# Mutating a minibinder against GatB/YqeY

The target is GatB/YqeY from Mycobacteriaceae.

Target sequence: MTEPATTWRETLRAQLLTARKQRDQTRVSALRCALSAIDNAETPDAETPDAQIPRETAPVVTPDGAIAGAGSGLGSTEVARRQLTDAQIRALLRAEVDERLRAAEQLEDNGAEERAAAVRSEADVLTAVLADGSAPG

Starting binder sequence: SLSLEEHLFRALKRYFKEQGITDLSEEYIRRLARRADRRYGRNFKRYLPLEEWYNDPSLYILVRKAIRRLQ

Structure prediction before any mutation:
């Protein structure tokens, strides 16, 4: 029916709008990062290992010219678009939570308590997002 | 108006210094900043207005991602 990323973006954008109206900059920052993480996962850099040249660049048939390699180029454009499953989106958002919790611990160890509290508050926002949005349609 | 790559370069230098890592060349750090900008920069800029980059925890988190994932 509806792609999981579309549903997740709609939810996150709605919460982002509410957070902007409330001037809740911590929530704004966390929700913005969640949206960015989803977009990054859908359009990875060309340096991503999964974009390696497949063996089909070596032609299966060597006819009169080197034209055989040109027919295999059509598949490479689909690597630029990834359709994420709900499980994959939850996993990347959980990684955003974990990143922030590790950062908060390091900041606390360094005595940067205000920065640690800000980062931990963002992790709480994302944890609540995961708790709310876990049910598939 | 500094580019996101330049902000990342400066933030990475600061982060490494805070960790006591002072033996990395500026060339290495700038290469890491460029990779981070290429991997994450397009979507980071989409959602964060330029005037908010300096004080937002998002840049710090991006630096940590670059170090963990792109080195």
């Amino acid at each position: 029916m509806t792609e999981p990323a579309t549903t997740w973006r709609e939810t996150l954008r709605a919460q982002l709008l509410t957070a902007r109206k409330q001037r809740d900059q911590t929530r704004v920052s966390a929700l913005r990062c969640a949206l960015s993480a989803i977009d990054n996962a859908e359009t990875p850099d060309a340096e991503t290992p999964d974009a390696q040249i497949p063996r089909e660049t070596a032609p299966v048939v060597t006819p009169d010219g080197a034209i055989a390699g040109a027919g295999s180029g059509l598949g490479s454009t689909e690597v630029a678009r990834r359709q994420l499953t709900d499980a994959q989106i939850r996993a990347l958002l959980r990684a955003e939570v974990d990143e922030r919790l590790r950062a908060a611990e390091q900041l606390e160890d360094n005595g940067a308590e205000e920065r640690a509290a800000a980062v931990r508050s963002e992790a709480d926002v994302l944890t609540a997002v995961l708790a709310d949005g876990s049910a598939p349609g | 108006s500094l580019s996101l790559e330049e902000h990342l370069f400066r933030a990475l230098k600061r982060y490494f210094k805070e960790q006591g890592i002072t033996d990395l060349s500026e060339e290495y750090i700038r290469r890491l900043a460029r990779r981070a900008d290429r991997r994450y920069g397009r979507n980071f800029k989409r959602y964060l207005p330029l005037e908010e980059w300096y004080n937002d925890p998002s840049l710090y988190i991006l630096v940590r991602k670059a170090i963990r994932r792109l080195q």

All structures and binding effects described here are computed, so however plausible they look, none has been measured.

## The binder's second and third helices

What happens when the starting binder takes Arg38→Ser and Arg68→Phe?

Result: The mutant ranks far lower and has no reliable pose. Arg38, in helix 2, has no lasting contact to lose. Arg68, in helix 3, lies against target Glu99 and forms a salt bridge with it, despite the like charge of target Arg102 nearby. Phenylalanine cannot pair with a carboxylate, which may explain the drop, although either mutation could contribute.

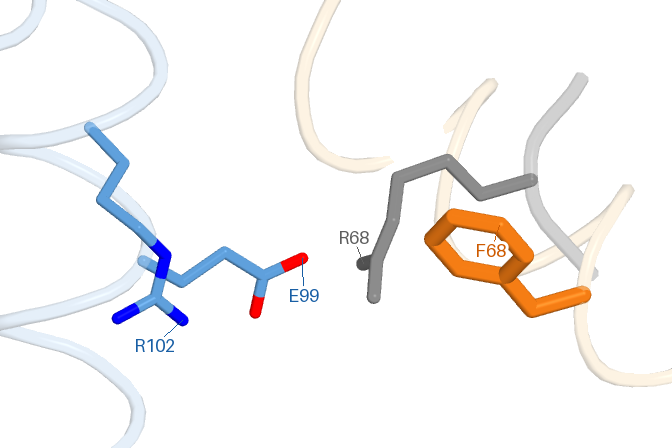
Arg68→Phe beside target Glu99 and Arg102, with the old side chain gray, the new one orange and target residues blue. Only one of the repeated predictions is pictured each time, with dashes for its possible hydrogen bonds; only those that persist from model to model count as bonds in the text.

How do Arg39→Lys and Arg64→Val affect the binder?

Result: The predicted effect is negative. In helix 2, arginine and lysine at position 39 both only graze the target around Asn40 and Pro44. In helix 3, Arg64 rests on target Ala103 and hydrogen-bonds to Gln106, whereas the short, nonpolar valine hardly reaches either. That loss is the likelier cause.

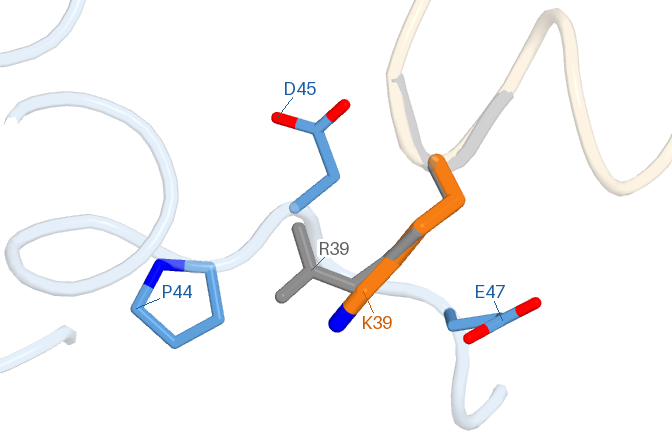
Arg39→Lys near target Pro44, Asp45 and Glu47, with the old binder laid onto the new pose.

What follows from Arg35→Phe and Arg42→Glu, both in helix 2?

Result: This pair comes out behind in the prediction. Position 35 trades a salt bridge with target Glu47 for nonpolar contact with Ile53, and position 42 loses its faint contact with target Thr43. The binder also shifts, breaking the hydrogen bond from its Tyr15 to target Gln106 and the packing of its Asn43 against target Asn40. The new contact apparently does not repay these losses.

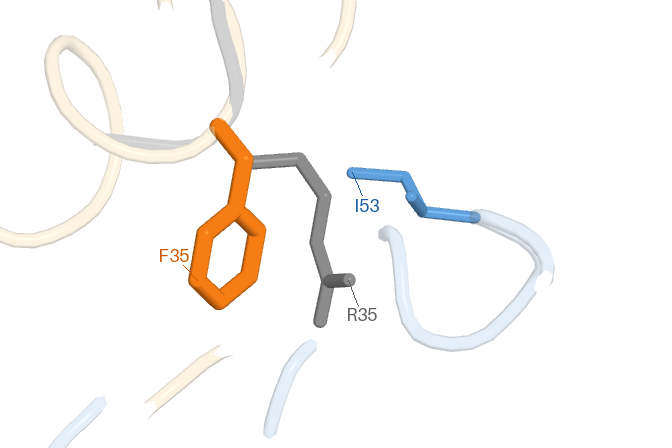
Arg35→Phe near target Ile53, with the old binder laid onto the new pose.

How does the binder fare with Phe44→Asn and Asp56→Tyr?

Result: The mutations are predicted to be strongly deleterious, and the binder's placement becomes uncertain. Phe44, in helix 2, only brushes target Ser36, though its ring may support the binder's own fold. Asp56, in the loop before helix 3, hydrogen-bonds to target Ser29. Tyrosine removes a like charge near target Glu122 but may be too bulky to keep that bond.

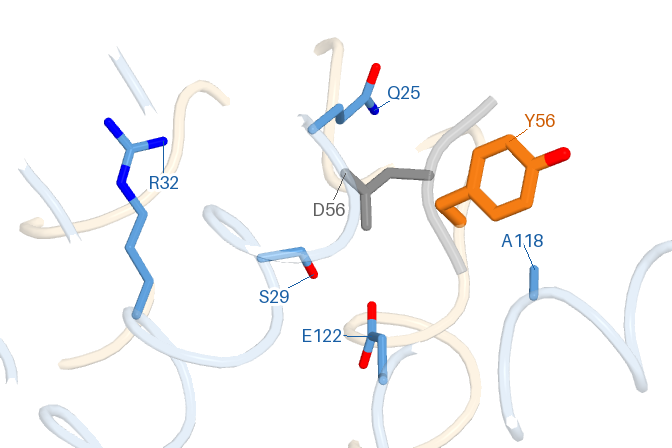
Asp56→Tyr among target Gln25, Ser29, Arg32, Ala118 and Glu122.

## Around target Gln106, Arg32 and Asp39

What do Gln19→Leu and Arg68→Phe do together?

Result: The predicted effect is strongly negative, with no dependable pose. Gln19, in binder helix 1, hydrogen-bonds to target Gln106, which a leucine side chain cannot do. Phe68 again gives up the salt bridge to target Glu99. Since Phe68 is never tested alone, its share of the damage is unknown.

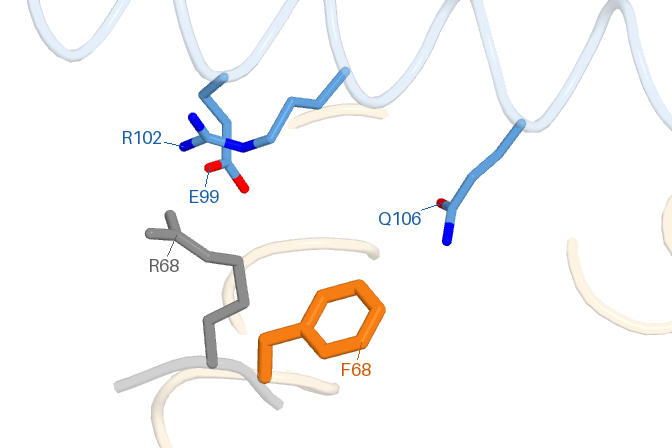
Arg68→Phe with target Glu99, Arg102 and Gln106.

Where does a mutant with Gln19→Glu and Leu48→Ile rank?

Result: It ranks far lower, and no convincing complex emerges. Glutamate keeps glutamine's shape but cannot donate a hydrogen bond to target Gln106. Leu48, in the binder's loop, leans on target Arg32, and isoleucine's branch near the backbone may fit poorly there. Either change could be responsible.

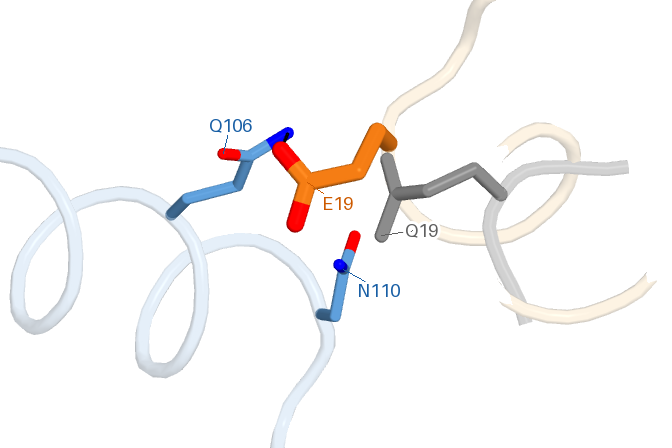
Gln19→Glu near target Gln106 and Asn110.

What is the effect of Tyr47→Glu with Arg64→Tyr?

Result: The pair is predicted to be very harmful, leaving the pose unresolved. Tyr47, in helix 2, nestles against target Arg32, Leu35, Ser36 and Asp39 and hydrogen-bonds to Asp39. Glutamate removes the ring and would bring a negative charge toward that aspartate. Tyr64, meanwhile, may be too rigid to copy arginine's fit against target Ala103 and Gln106.

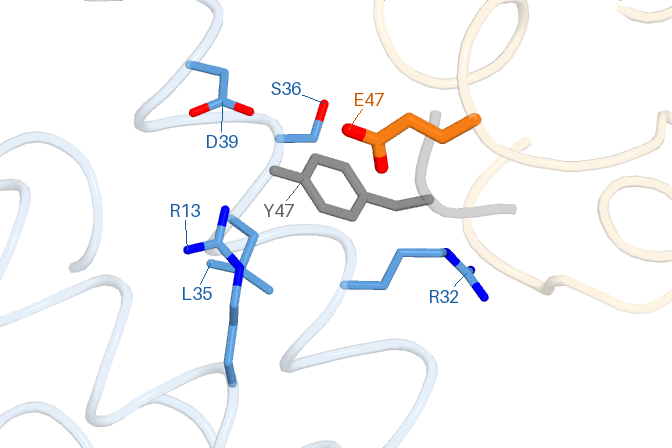
Tyr47→Glu among target Arg13, Arg32, Leu35, Ser36 and Asp39, with the mutant laid onto the earlier design's pose.

And what of Gln19→Tyr with Tyr47→Trp?

Result: The mutant comes out far behind in the prediction and finds no trustworthy pose. Tryptophan is aromatic, but it is larger than tyrosine and lacks the hydroxyl suited to target Asp39. Tyr19 puts a bulky ring where an amide met target Gln106. Both sites may need the right shape as well as a polar group.

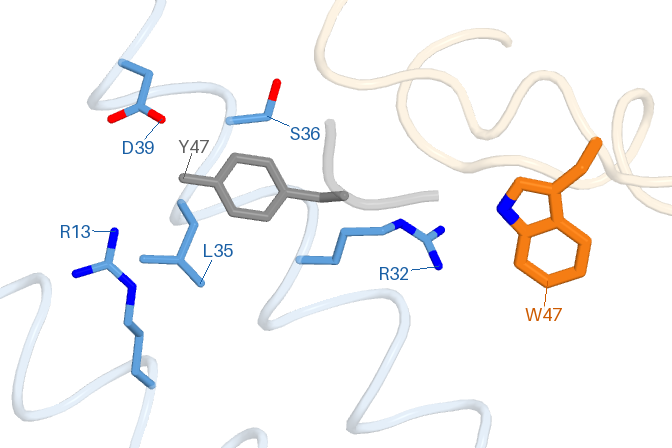
Tyr47→Trp among target Arg13, Arg32, Leu35, Ser36 and Asp39, with the mutant laid onto the earlier design's pose.

## Around target Asp39, Asn40, Glu99 and Arg100

How does the binder respond to Tyr40→Asn and Ile61→Lys?

Result: The predicted effect is large and negative, and the docking is uncertain. Binder Tyr40, in helix 2, makes only glancing contact with target Asn40. Ile61, in helix 3, sits against target Arg100, so lysine would replace a nonpolar contact with a positive charge beside another. That is a plausible cause, though not an isolated one.

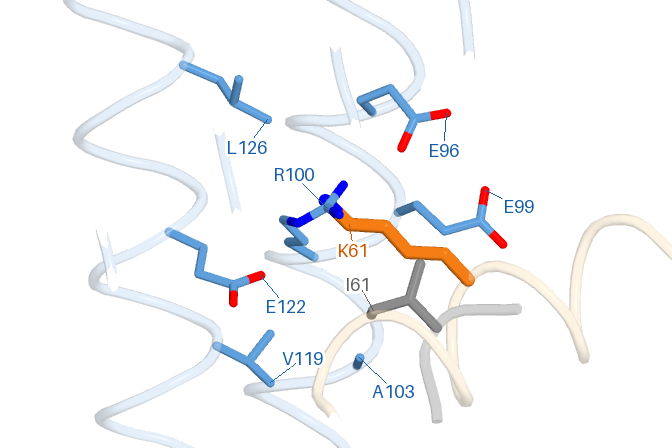
Ile61→Lys near target Glu99, Arg100, Ala103 and Val119, with the mutant laid onto the earlier design's pose.

What comes of Glu52→Arg and Arg68→Asn?

Result: The mutant ranks lower, without a well-defined pose. Glu52, in the binder's loop, lightly touches target Arg32, which an arginine could repel. Asparagine at 68 is polar but short and uncharged, so, like phenylalanine, it cannot supply the salt bridge to target Glu99.

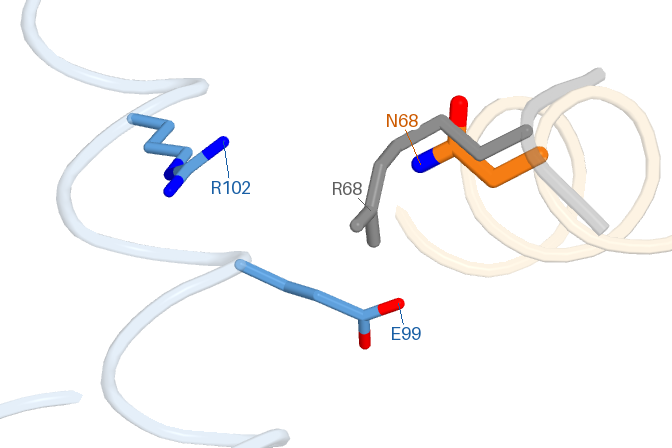
Arg68→Asn beside target Glu99 and Arg102.

What is predicted for Tyr40→Thr with Arg64→Val?

Result: The combination is predicted to be highly deleterious, and no pose is credible. Valine again cannot hydrogen-bond to target Gln106. The earlier Val64 mutant loses less, which suggests that binder Tyr40 matters more than its slight contact with target Asn40 implies, perhaps by supporting the fold.

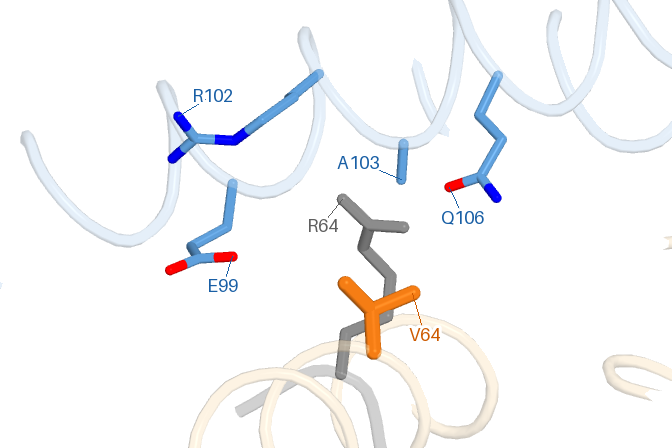
Arg64→Val with target Glu99, Arg102, Ala103 and Gln106.

How do Lys17→Arg and Arg46→Lys compare with the running best, still the starting binder?

Result: The mutant ranks higher and becomes the running best, so both mutations carry forward. Position 17, in helix 1, has no persistent target contact with either residue. In helix 2, Lys46 keeps the salt bridge that arginine made with target Asp39. Both charges are conserved, and these contacts do not explain the gain.

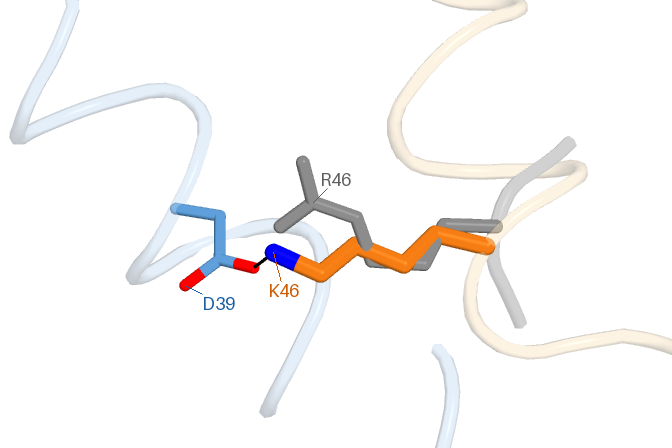
Arg46→Lys beside target Asp39.

## The binder's third helix and the loop before it

What do Asp56→Glu and Arg64→Pro do to the running best?

Result: The predicted effect is strongly negative, and the binder has no settled placement. In the running best, Asp56 lacks a stable target contact, while Arg64 adds a salt bridge with target Glu99 to its contacts with Ala103 and Gln106. Proline cannot make those polar interactions and tends to disrupt helices, making it the likelier culprit.

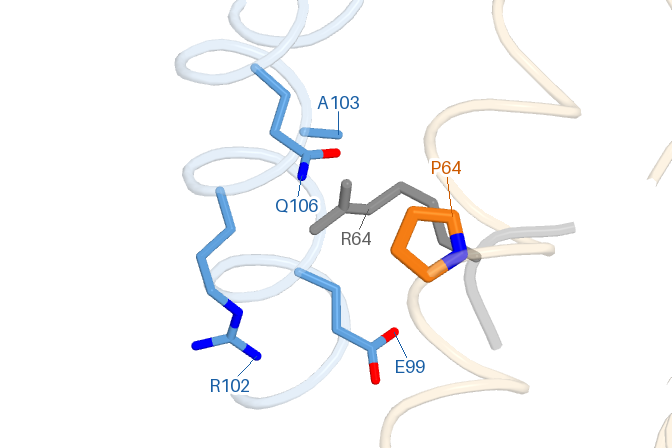
Arg64→Pro with target Glu99, Arg102, Ala103 and Gln106.

How do the neighboring mutations Tyr60→Trp and Ile61→Val fare?

Result: They come out far behind in the prediction, with no reliable complex. Binder Tyr60 lies against target Ala103 and Leu107, and Ile61 against target Glu99 and Arg100. Tryptophan may crowd the first site while valine underfills the second, but the two effects cannot be separated.

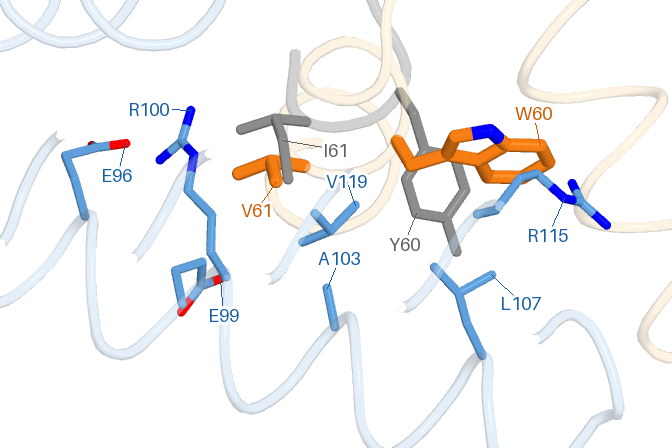
Tyr60→Trp and Ile61→Val near target Glu99, Arg100, Ala103 and Leu107.

What happens with Leu48→Met and Tyr60→Glu?

Result: The pair is predicted to be highly beneficial, and both carry forward into the new running best. Met48 keeps the loop against target Arg32. Glu60 no longer rests on target Ala103, but it still meets Leu107 and gains a salt bridge with Arg115. The mutant wins despite losing the hydrogen bond from binder Tyr15 to target Gln106. The new charge pair is an appealing explanation, although the flexible methionine may also help.

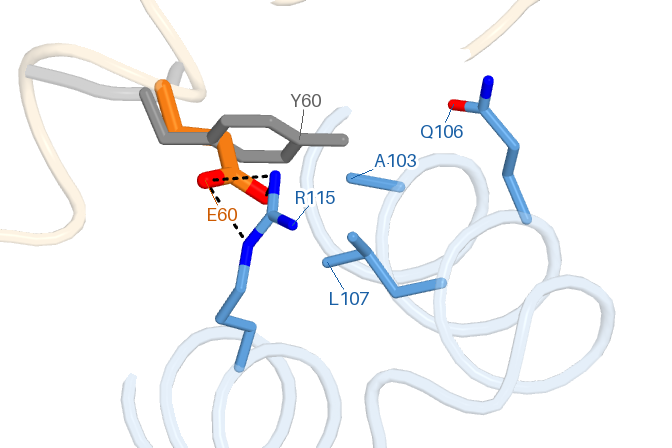
Tyr60→Glu among target Ala103, Gln106, Leu107 and Arg115.

What is the effect of Arg35→Glu and Lys65→Val?

Result: The mutant ranks far lower, and the running best stands. Val65, in helix 3, still touches target Glu99 but loses lysine's salt bridge to Glu96, a likely cost. Arg35 has no lasting target contact in the running best, whereas Glu35 meets target Ile53 in a shifted pose. The earlier Phe35 mutant also shifts and touches Ile53 without a predicted benefit.

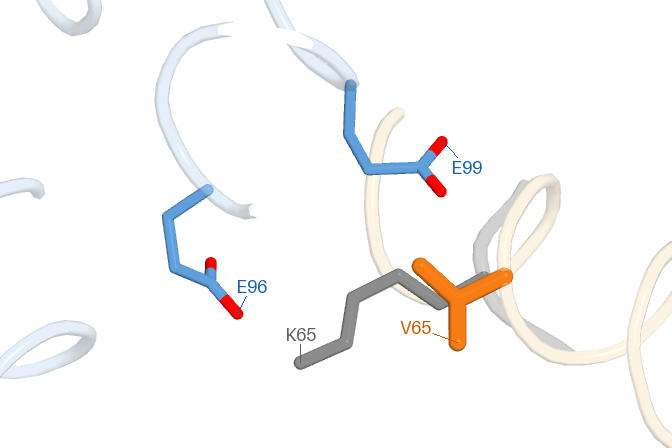
Lys65→Val beside target Glu96 and Glu99.

## The whole interface

The best design overall carries Lys17→Arg, Arg46→Lys, Leu48→Met and Tyr60→Glu. It ranks far higher than the starting binder, and its interface is predicted with confidence.

Final binder sequence: SLSLEEHLFRALKRYFREQGITDLSEEYIRRLARRADRRYGRNFKKYMPLEEWYNDPSLEILVRKAIRRLQ

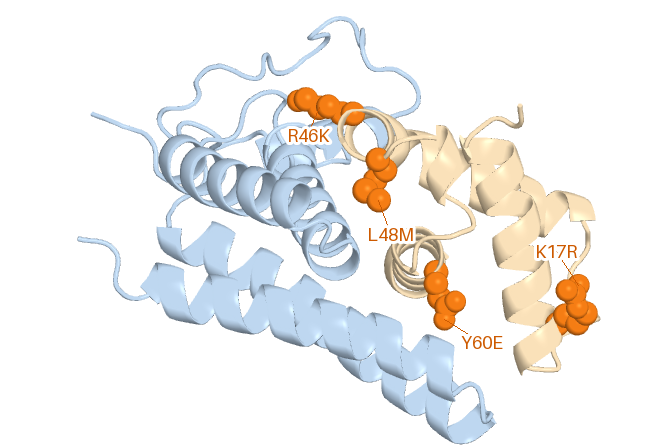
The final complex, with the target pale blue, the binder pale orange and side chains that differ from the start shown as orange spheres.

Every mutant changes two positions, so preferences at single sites remain inferences. Along binder helix 2 and the following loop, the predictions favor tyrosine at 47, fitted against target Arg32, Leu35, Ser36 and Asp39 and hydrogen-bonded to Arg13 and Asp39. They also favor a positive residue at 46 for target Asp39, while binder Asn43 holds target Ser36 and Asn40. Target Arg32 is met by the nonpolar Met48 and Pro49 and the acidic Glu52, and target Ser29 by the small polar Asp56 and Ser58.

Along helix 3, the predictions favor glutamate at 60, which pairs with target Arg115, as does Glu18 from helix 1. Isoleucine suits position 61, against target Glu99, Arg100 and Val119. Target Gln106 takes hydrogen bonds from binder Gln19 and Arg64, while long, positive side chains at 65 and 68 answer target Glu96 and Glu99.

The predictions disfavor removing those polar partners, enlarging the rings at 47 or 60, shortening or charging Ile61, and placing proline in helix 3. They also suggest caution with binder Tyr40 and Phe44, since mutants that replace them rank far lower even though these rings have little direct contact with the target.